# Nanobody mutations at a helical site on a bacterial magnesium transporter

An aspartate sits among the leucines, valines and prolines of a helical patch on this bacterial magnesium transporter, with more acidic residues nearby. The binder is a nanobody, numbered sequentially rather than by an antibody scheme. All structures and outcomes here are computed predictions, not laboratory measurements.

Target sequence: MPTHRSPEDLPVAALVAPDILALLEESPTDIAAETEELHPADLADVVELLPPERVPLFLTALPRDRAADVLRIVPVG

Starting nanobody: DVQLQESGGGSVQAGGSLTLSCTASGLTSKINIMGWYRQAPGKERELIATISRAGATDYKDSVQGRFIITRDNTGDNTKSTVTLQMNRLKPEDTAVYYCNTLPIAKGKTTWGQGTRVTVSS

Backbone model:
């Protein structure tokens, strides 16, 4: 979890997911830079919130090692 | 760097309303959360309302239902106006109010001067 916030007090994923979705539509090559400060756990929560059809594009837009870290956190389903 | 300016504070009676405004410029991040904070005398600054560029919001329980945060983005994502409509004000809402970006956004910011709100009973 991020070391600079309480997860229960700020729903980071819910706040940023609509921005991430818009960025995926308009400039997916910016995803890596724009999300680099987000903890993998928050990104995993974003994966849970995105429309399922957009999840592959989101994961592909991340650096490969970041995408792998995120996938280890997302429940296998 | 990001420039922030708060305005709209003043004195009102309990039950009254005020609208605060924050102008932000120099925003560079495409994913950006803005927030309103407040600091009462002798207390720590606290986050009370947040809004993303797309308009997703979050409120501290003490203001939920009474305060409304809104946001208008202009200038190729470099400028935003963030507004806090405060209704049904209580004496415990008395504080200096500040806007800022949240730490998860890129860019360096410093706190502005804030805008003072005094609510009389």
């Amino acid at each position: 979890m991020p070391t600079h916030r309480s997860p229960e007090d700020l729903p980071v994923a819910a706040l940023v997911a609509p921005d991430i979705l818009a960025l995926l539509e308009e400039s997916p090559t910016d995803i890596a830079a724009e999300t680099e400060e987000l903890h993998p756990a928050d990104l995993a929560d974003v994966v849970e919130l995105l429309p399922p059809e957009r999840v592959p594009l989101f994961l592909t837009a991340l650096p490969r090692d970041r995408a792998a870290d995120v996938l280890r956190i997302v429940p296998v389903g | 760097d990001v420039q922030l300016q708060e305005s709209g504070g003043g004195s009102v009676q309990a039950g009254g309303s005020l609208t605060l405004s924050c102008t932000a410029s120099g925003l560079t991040s495409k994913i950006n959360i803005m927030g309103w904070y407040r600091q009462a005398p002798g207390k720590e600054r606290e986050l009370i309302a947040t809004i993303s560029r797309a308009g997703a919001t979050d409120y501290k329980d003490s203001v939920q239902g009474r305060f409304i945060i809104t946001r208008d983005n202009t200038g190729d994502n470099t400028k935003s106006t963030v507004t806090l409509q405060m209704n049904r004000l209580k004496p415990e809402d008395t504080a200096v109010y500040y806007c800022n970006t949240l730490p998860i956004a890129k860019g360096k910011t410093t706190w502005g001067q804030g805008t003072r709100v005094t609510v009389s009973s």

Each trial mutates the incumbent, the best design so far, and is compared with it.

## P103I

Binder P103, in CDR3, rests against target H4. Incorporating P103I is predicted to boost affinity, and the variant becomes the incumbent. I103 has no stable target contact, but binder L47 replaces L102 on target L10, I104 reaches target V16, and A105 forms a backbone hydrogen bond with target E34. Removing proline's constraint may let the loop settle better.

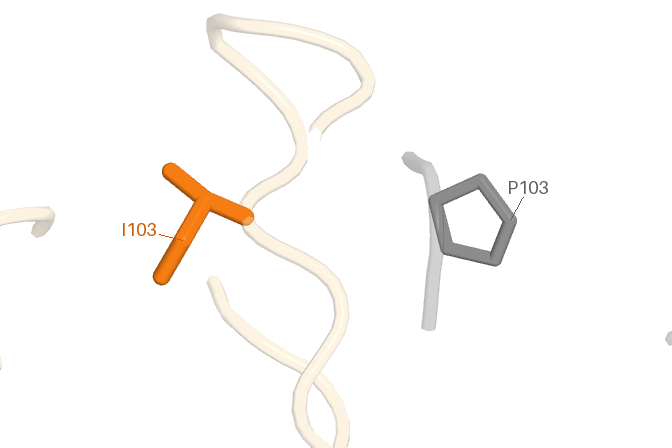
P103I, with the old binder overlaid on the new pose, the old side chain gray and the new orange; target residues, blue in close-ups, are too distant to appear. Here and below, any dashes link polar atoms that lie close in one sampled model; the text counts only contacts that most of the models share.

## I31V/I33F/R53M

In CDR1, I31 contacts target V16, D19, L23 and E34, and I33 contacts target L15 and V16. The backbone of CDR2's R53 bonds to target D19. Checked in silico, the combination looks like a downgrade. The pose shifts: F33 adds target L10 and V12 and M53 keeps the bond, but V31 loses V16 and L23. Poorer hydrophobic fit may contribute, though no mutation is isolated.

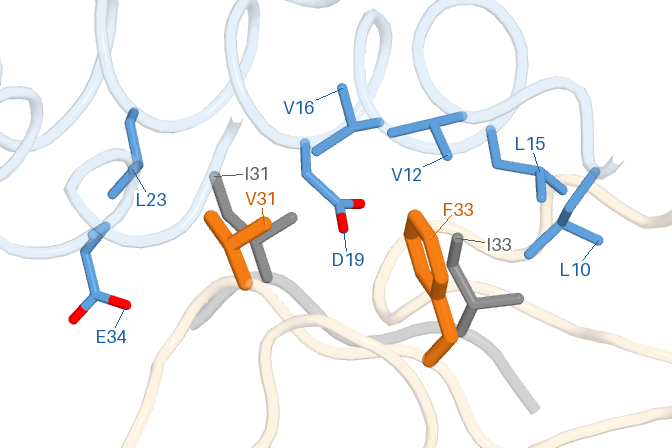
I31V and I33F with target L10, V12, L15, V16, D19, L23 and E34.

## I33S

Binder I33 lies against target L15 and V16. The I33S variant has a predicted affinity similar to the incumbent's, and is not kept. In a shifted pose, S33 leaves V16 but stays on L15 and hydrogen-bonds to its backbone. Polar contacts gained may offset those lost elsewhere.

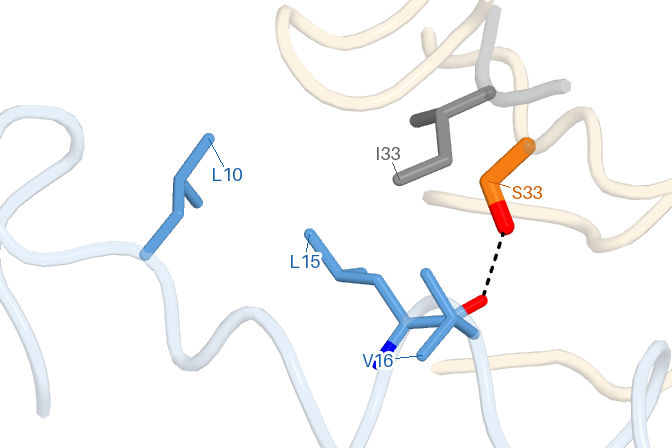
I33S with target L10, L15 and V16.

## I31F

Binder I31 nestles among target V16, D19 and L23, with a backbone bond to E34. With I31F, predicted binding drops sharply. F31 loses V16, L23 and that bond, reaching target T35 and L38 instead, while CDR3 loses contacts with V16 and E34. The ring is probably too bulky for the space isoleucine fills.

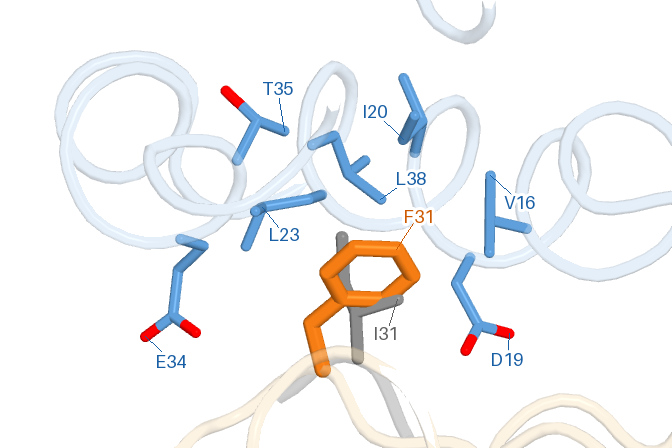
I31F with target V16, D19, I20, L23, E34, T35 and L38.

## S29G

Binder S29, in CDR1, hydrogen-bonds to target E34. Relative to the incumbent, S29G seems to disfavor complex formation in the model. G29 only grazes E34, and binder L47, R53 and I104 also lose contacts. The missing hydroxyl bond plausibly matters in this background.

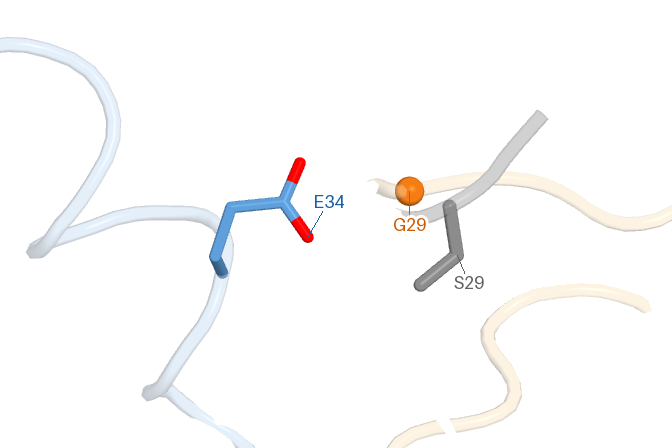
S29G with target E34.

## K106T

Binder K106, in CDR3, only brushes target E37. Incorporating K106T is predicted to raise affinity, and it joins P103I in the incumbent. T106 is equally peripheral, and binder R53 loses its backbone bond to target D19. The contacts do not explain the gain.

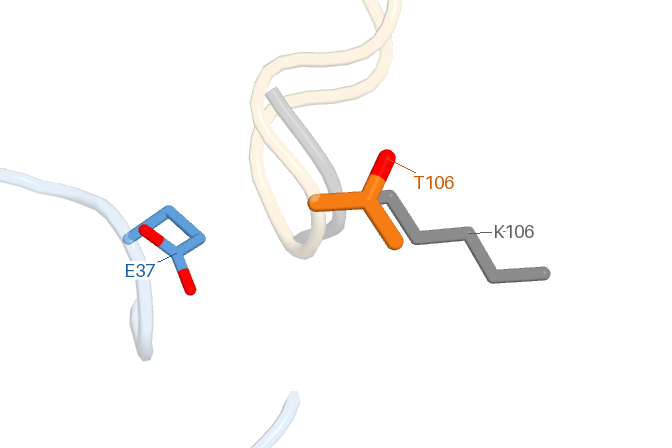
K106T with target E37.

## D58Y

Binder D58, in CDR2, sits against target P11. In silico, D58Y looks like a wash, and the incumbent stands. Y58 keeps P11, while binder K30 slips off target L23. This contact apparently needs neither a charge nor a ring.

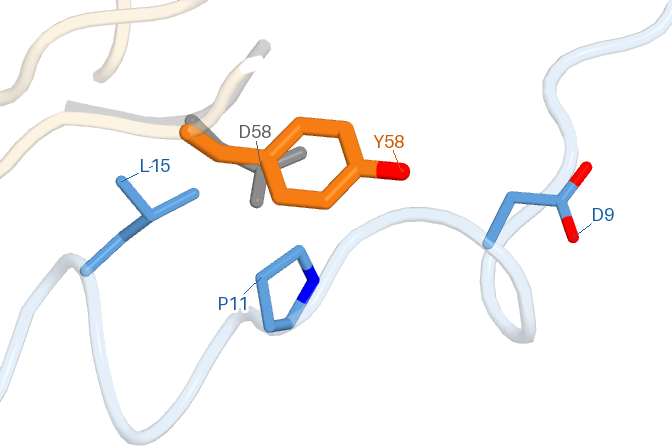
D58Y with target D9, P11 and L15.

## T57K

Binder T57, in CDR2, makes only marginal contact with target L15. The T57K variant has similar predicted affinity and is set aside. K57 is just as marginal, so its charge probably finds no partner despite the target's acidity.

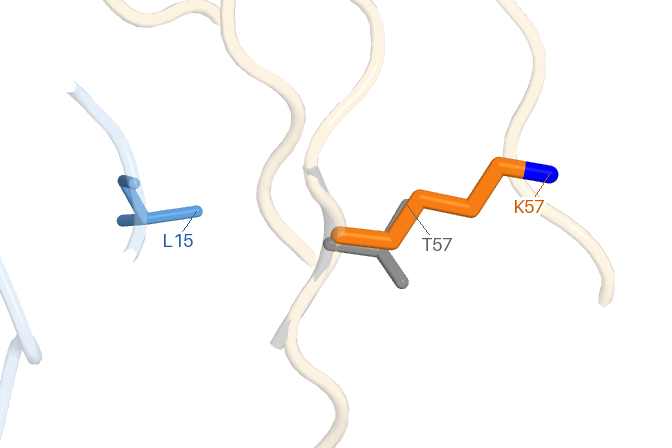
T57K with target L15.

## K30A/A54F/A105L

Binder K30 forms a salt bridge with target D30 and contacts L23 and E34. Binder A54 lies on target P18 and D19, and A105 on target E34, with backbone bonds to D19 and E34 respectively. With all three mutated, predicted binding falls steeply. No reliable pose emerges; crowding at the two alanine positions and the lost salt bridge are possible, inseparable causes.

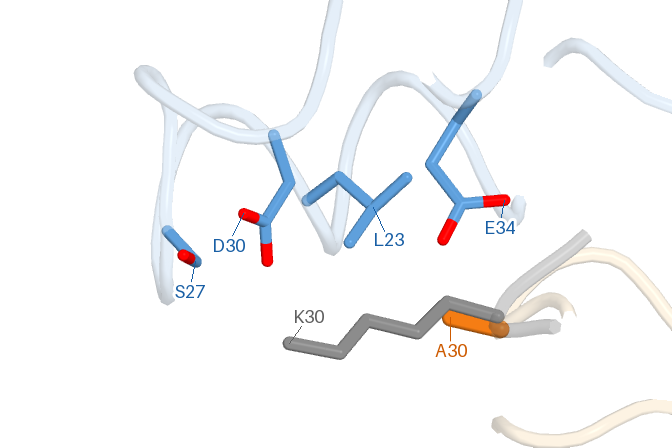
K30A with target L23, S27, D30 and E34.

## S29K/A54V/G107R

Binder S29 now only skims target E34, A54 lies on target P18 and D19, and CDR3's G107 skims target E37. Relative to the incumbent, this set seems to strongly disfavor the modelled complex. The pose shifts, and neither new positive charge engages. V54 reaches target A22 but loses its backbone bond to D19, while binder K30 loses its bonds to target D30 and E34. Branching at position 54 may displace the binder, but it is not tested alone.

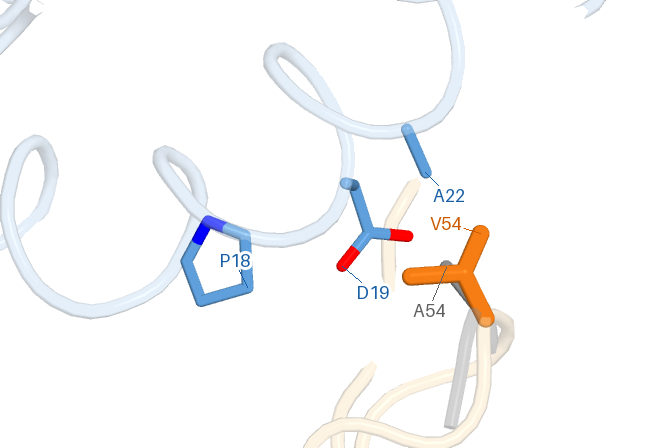
A54V with target P18, D19 and A22, the old binder overlaid on the new pose.

## K30Y

Binder K30 pairs with target D30, contacts L23 and bonds through its backbone to E34. Incorporating K30Y is predicted to leave affinity about the same, so the incumbent stays. Y30 gives up the salt bridge, lies against target D19 and L23, and retains the backbone bond. The positive charge therefore appears replaceable.

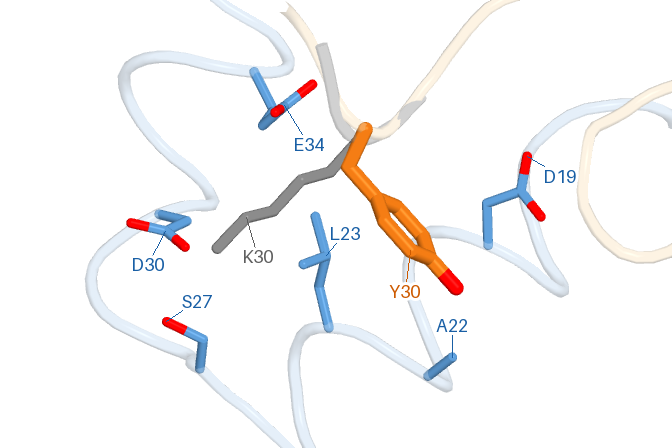
K30Y with target D19, A22, L23, S27, D30 and E34.

## A105N

Binder A105 touches target E34, and their backbones share a hydrogen bond. Checked computationally, A105N looks like a downgrade. N105 still touches E34 but loses the bond, and binder I31, L47 and S52 each lose a contact. A larger side chain may keep CDR3 from seating closely.

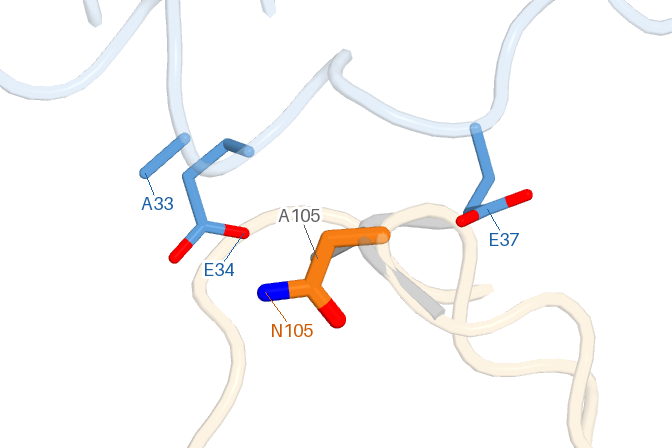
A105N with target A33, E34 and E37.

## S29N/I33Y/T50Y

Binder S29 grazes target E34, I33 covers target L15 and V16, and CDR2's T50 meets target L10. The triple variant has lower predicted affinity. N29 stays peripheral in a shifted pose, and Y33 trades V16 for a bond to L15's backbone. Y50 and binder L47 lose their packing on L10, and S52 its bond to L15. The two rings may fit poorly together, though individual effects are unresolved.

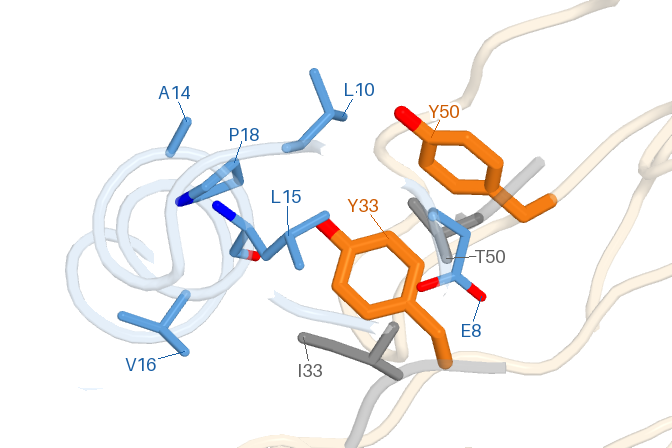
I33Y and T50Y with target E8, L10, A14, L15, V16 and P18.

## S52K

Binder S52, in CDR2, sits against target L15 and hydrogen-bonds to both its backbone and target D19. With S52K, predicted binding goes down drastically. The model finds no dependable pose. Lysine could in principle pair with D19, but is probably too long for a spot that suits a short hydroxyl side chain.

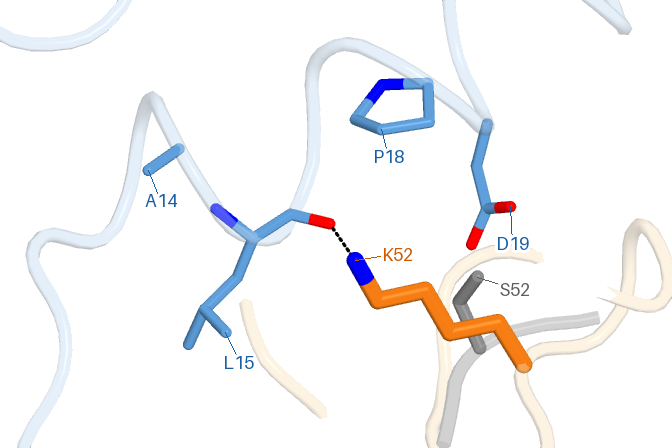
S52K with target A14, L15, P18 and D19.

## T50M/S52R/A54H

Binder T50 contacts target L10, S52 bridges target L15 and D19, and A54 rests on target P18 and D19. Relative to the incumbent, the combination seems to strongly disfavor complex formation in the model. R52 keeps the L15 bond and forms a salt bridge with D19, which H54 also binds. However, the pose shifts, M50 moves to target P7, and binder I33 and L47 lose V16 and L10 respectively. The added bulk, taken together, likely costs more than the new polar contacts return.

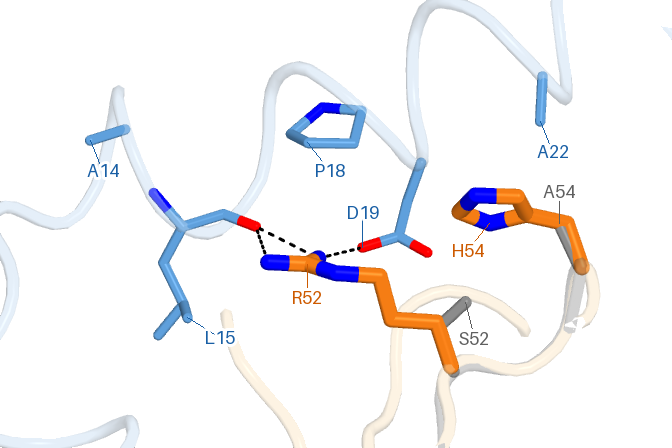
A54H and S52R with target A14, L15, P18, D19 and A22, the old binder overlaid on the new pose.

## S29G/K30Q/R53S

Binder S29 and R53 lightly touch target E34 and D19 respectively, while K30 forms its salt bridge with target D30. Incorporating S29G/K30Q/R53S is predicted to boost affinity, and all three are carried forward. Q30 hydrogen-bonds to target D30 and keeps the backbone bond to E34, while G29 and S53 remain peripheral. Binder A56 gains target P18, although I31 and A105 lose their bonds to E34. S29G may cost less now that serine's hydrogen bond is already gone, but no single mutation can be credited.

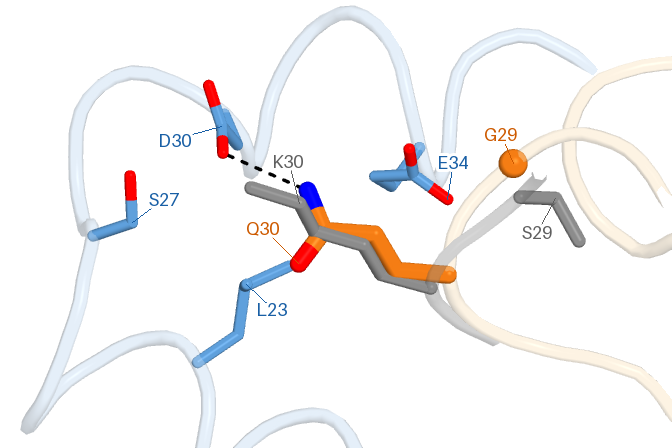
K30Q and S29G with target L23, S27, D30 and E34.

## The resulting design

The best design overall carries S29G/K30Q/R53S/P103I/K106T. Its interface is confidently modelled, and it is predicted to bind far better than the starting nanobody.

Final nanobody: DVQLQESGGGSVQAGGSLTLSCTASGLTGQINIMGWYRQAPGKERELIATISSAGATDYKDSVQGRFIITRDNTGDNTKSTVTLQMNRLKPEDTAVYYCNTLIIATGKTTWGQGTRVTVSS

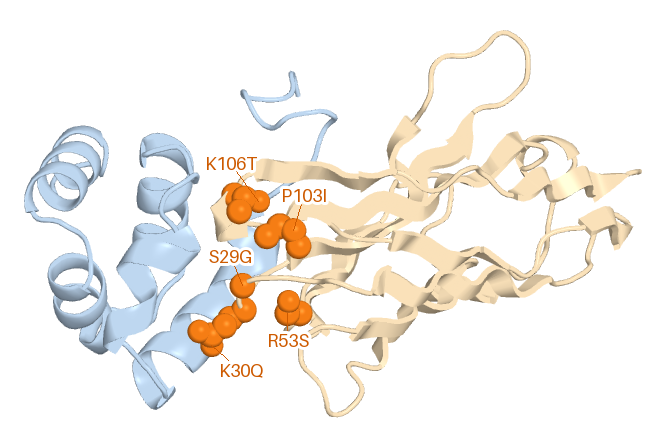
The whole final complex, with the target pale blue, the binder pale orange and side chains that differ from the start as orange spheres.

## What the predictions favor

The predictions favor aliphatic cover for the target's hydrophobic patch: binder I31 and I104 on V16, I33 on L10, L15 and V16, and L47 with T50 on L10. Position 31 prefers isoleucine to phenylalanine, whereas position 33 tolerates serine.

Near target L15, P18 and D19, small side chains are favored. Binder S52 supplies hydrogen bonds, and A54 packs closely while bonding to D19 through its backbone. Every variant enlarging either fares much worse, although position 54 changes only in combinations. Alanine also appears to suit binder position 105, beside target E34.

Binder position 30 holds a backbone bond to target E34 with lysine, tyrosine or glutamine, and needs no positive charge. Positions 57 and 58 tolerate the substitutions tried, while I103 and T106 help with little direct contact. The predictions argue against bulk at the close-fitting positions and against adding positive charge simply because the target is acidic.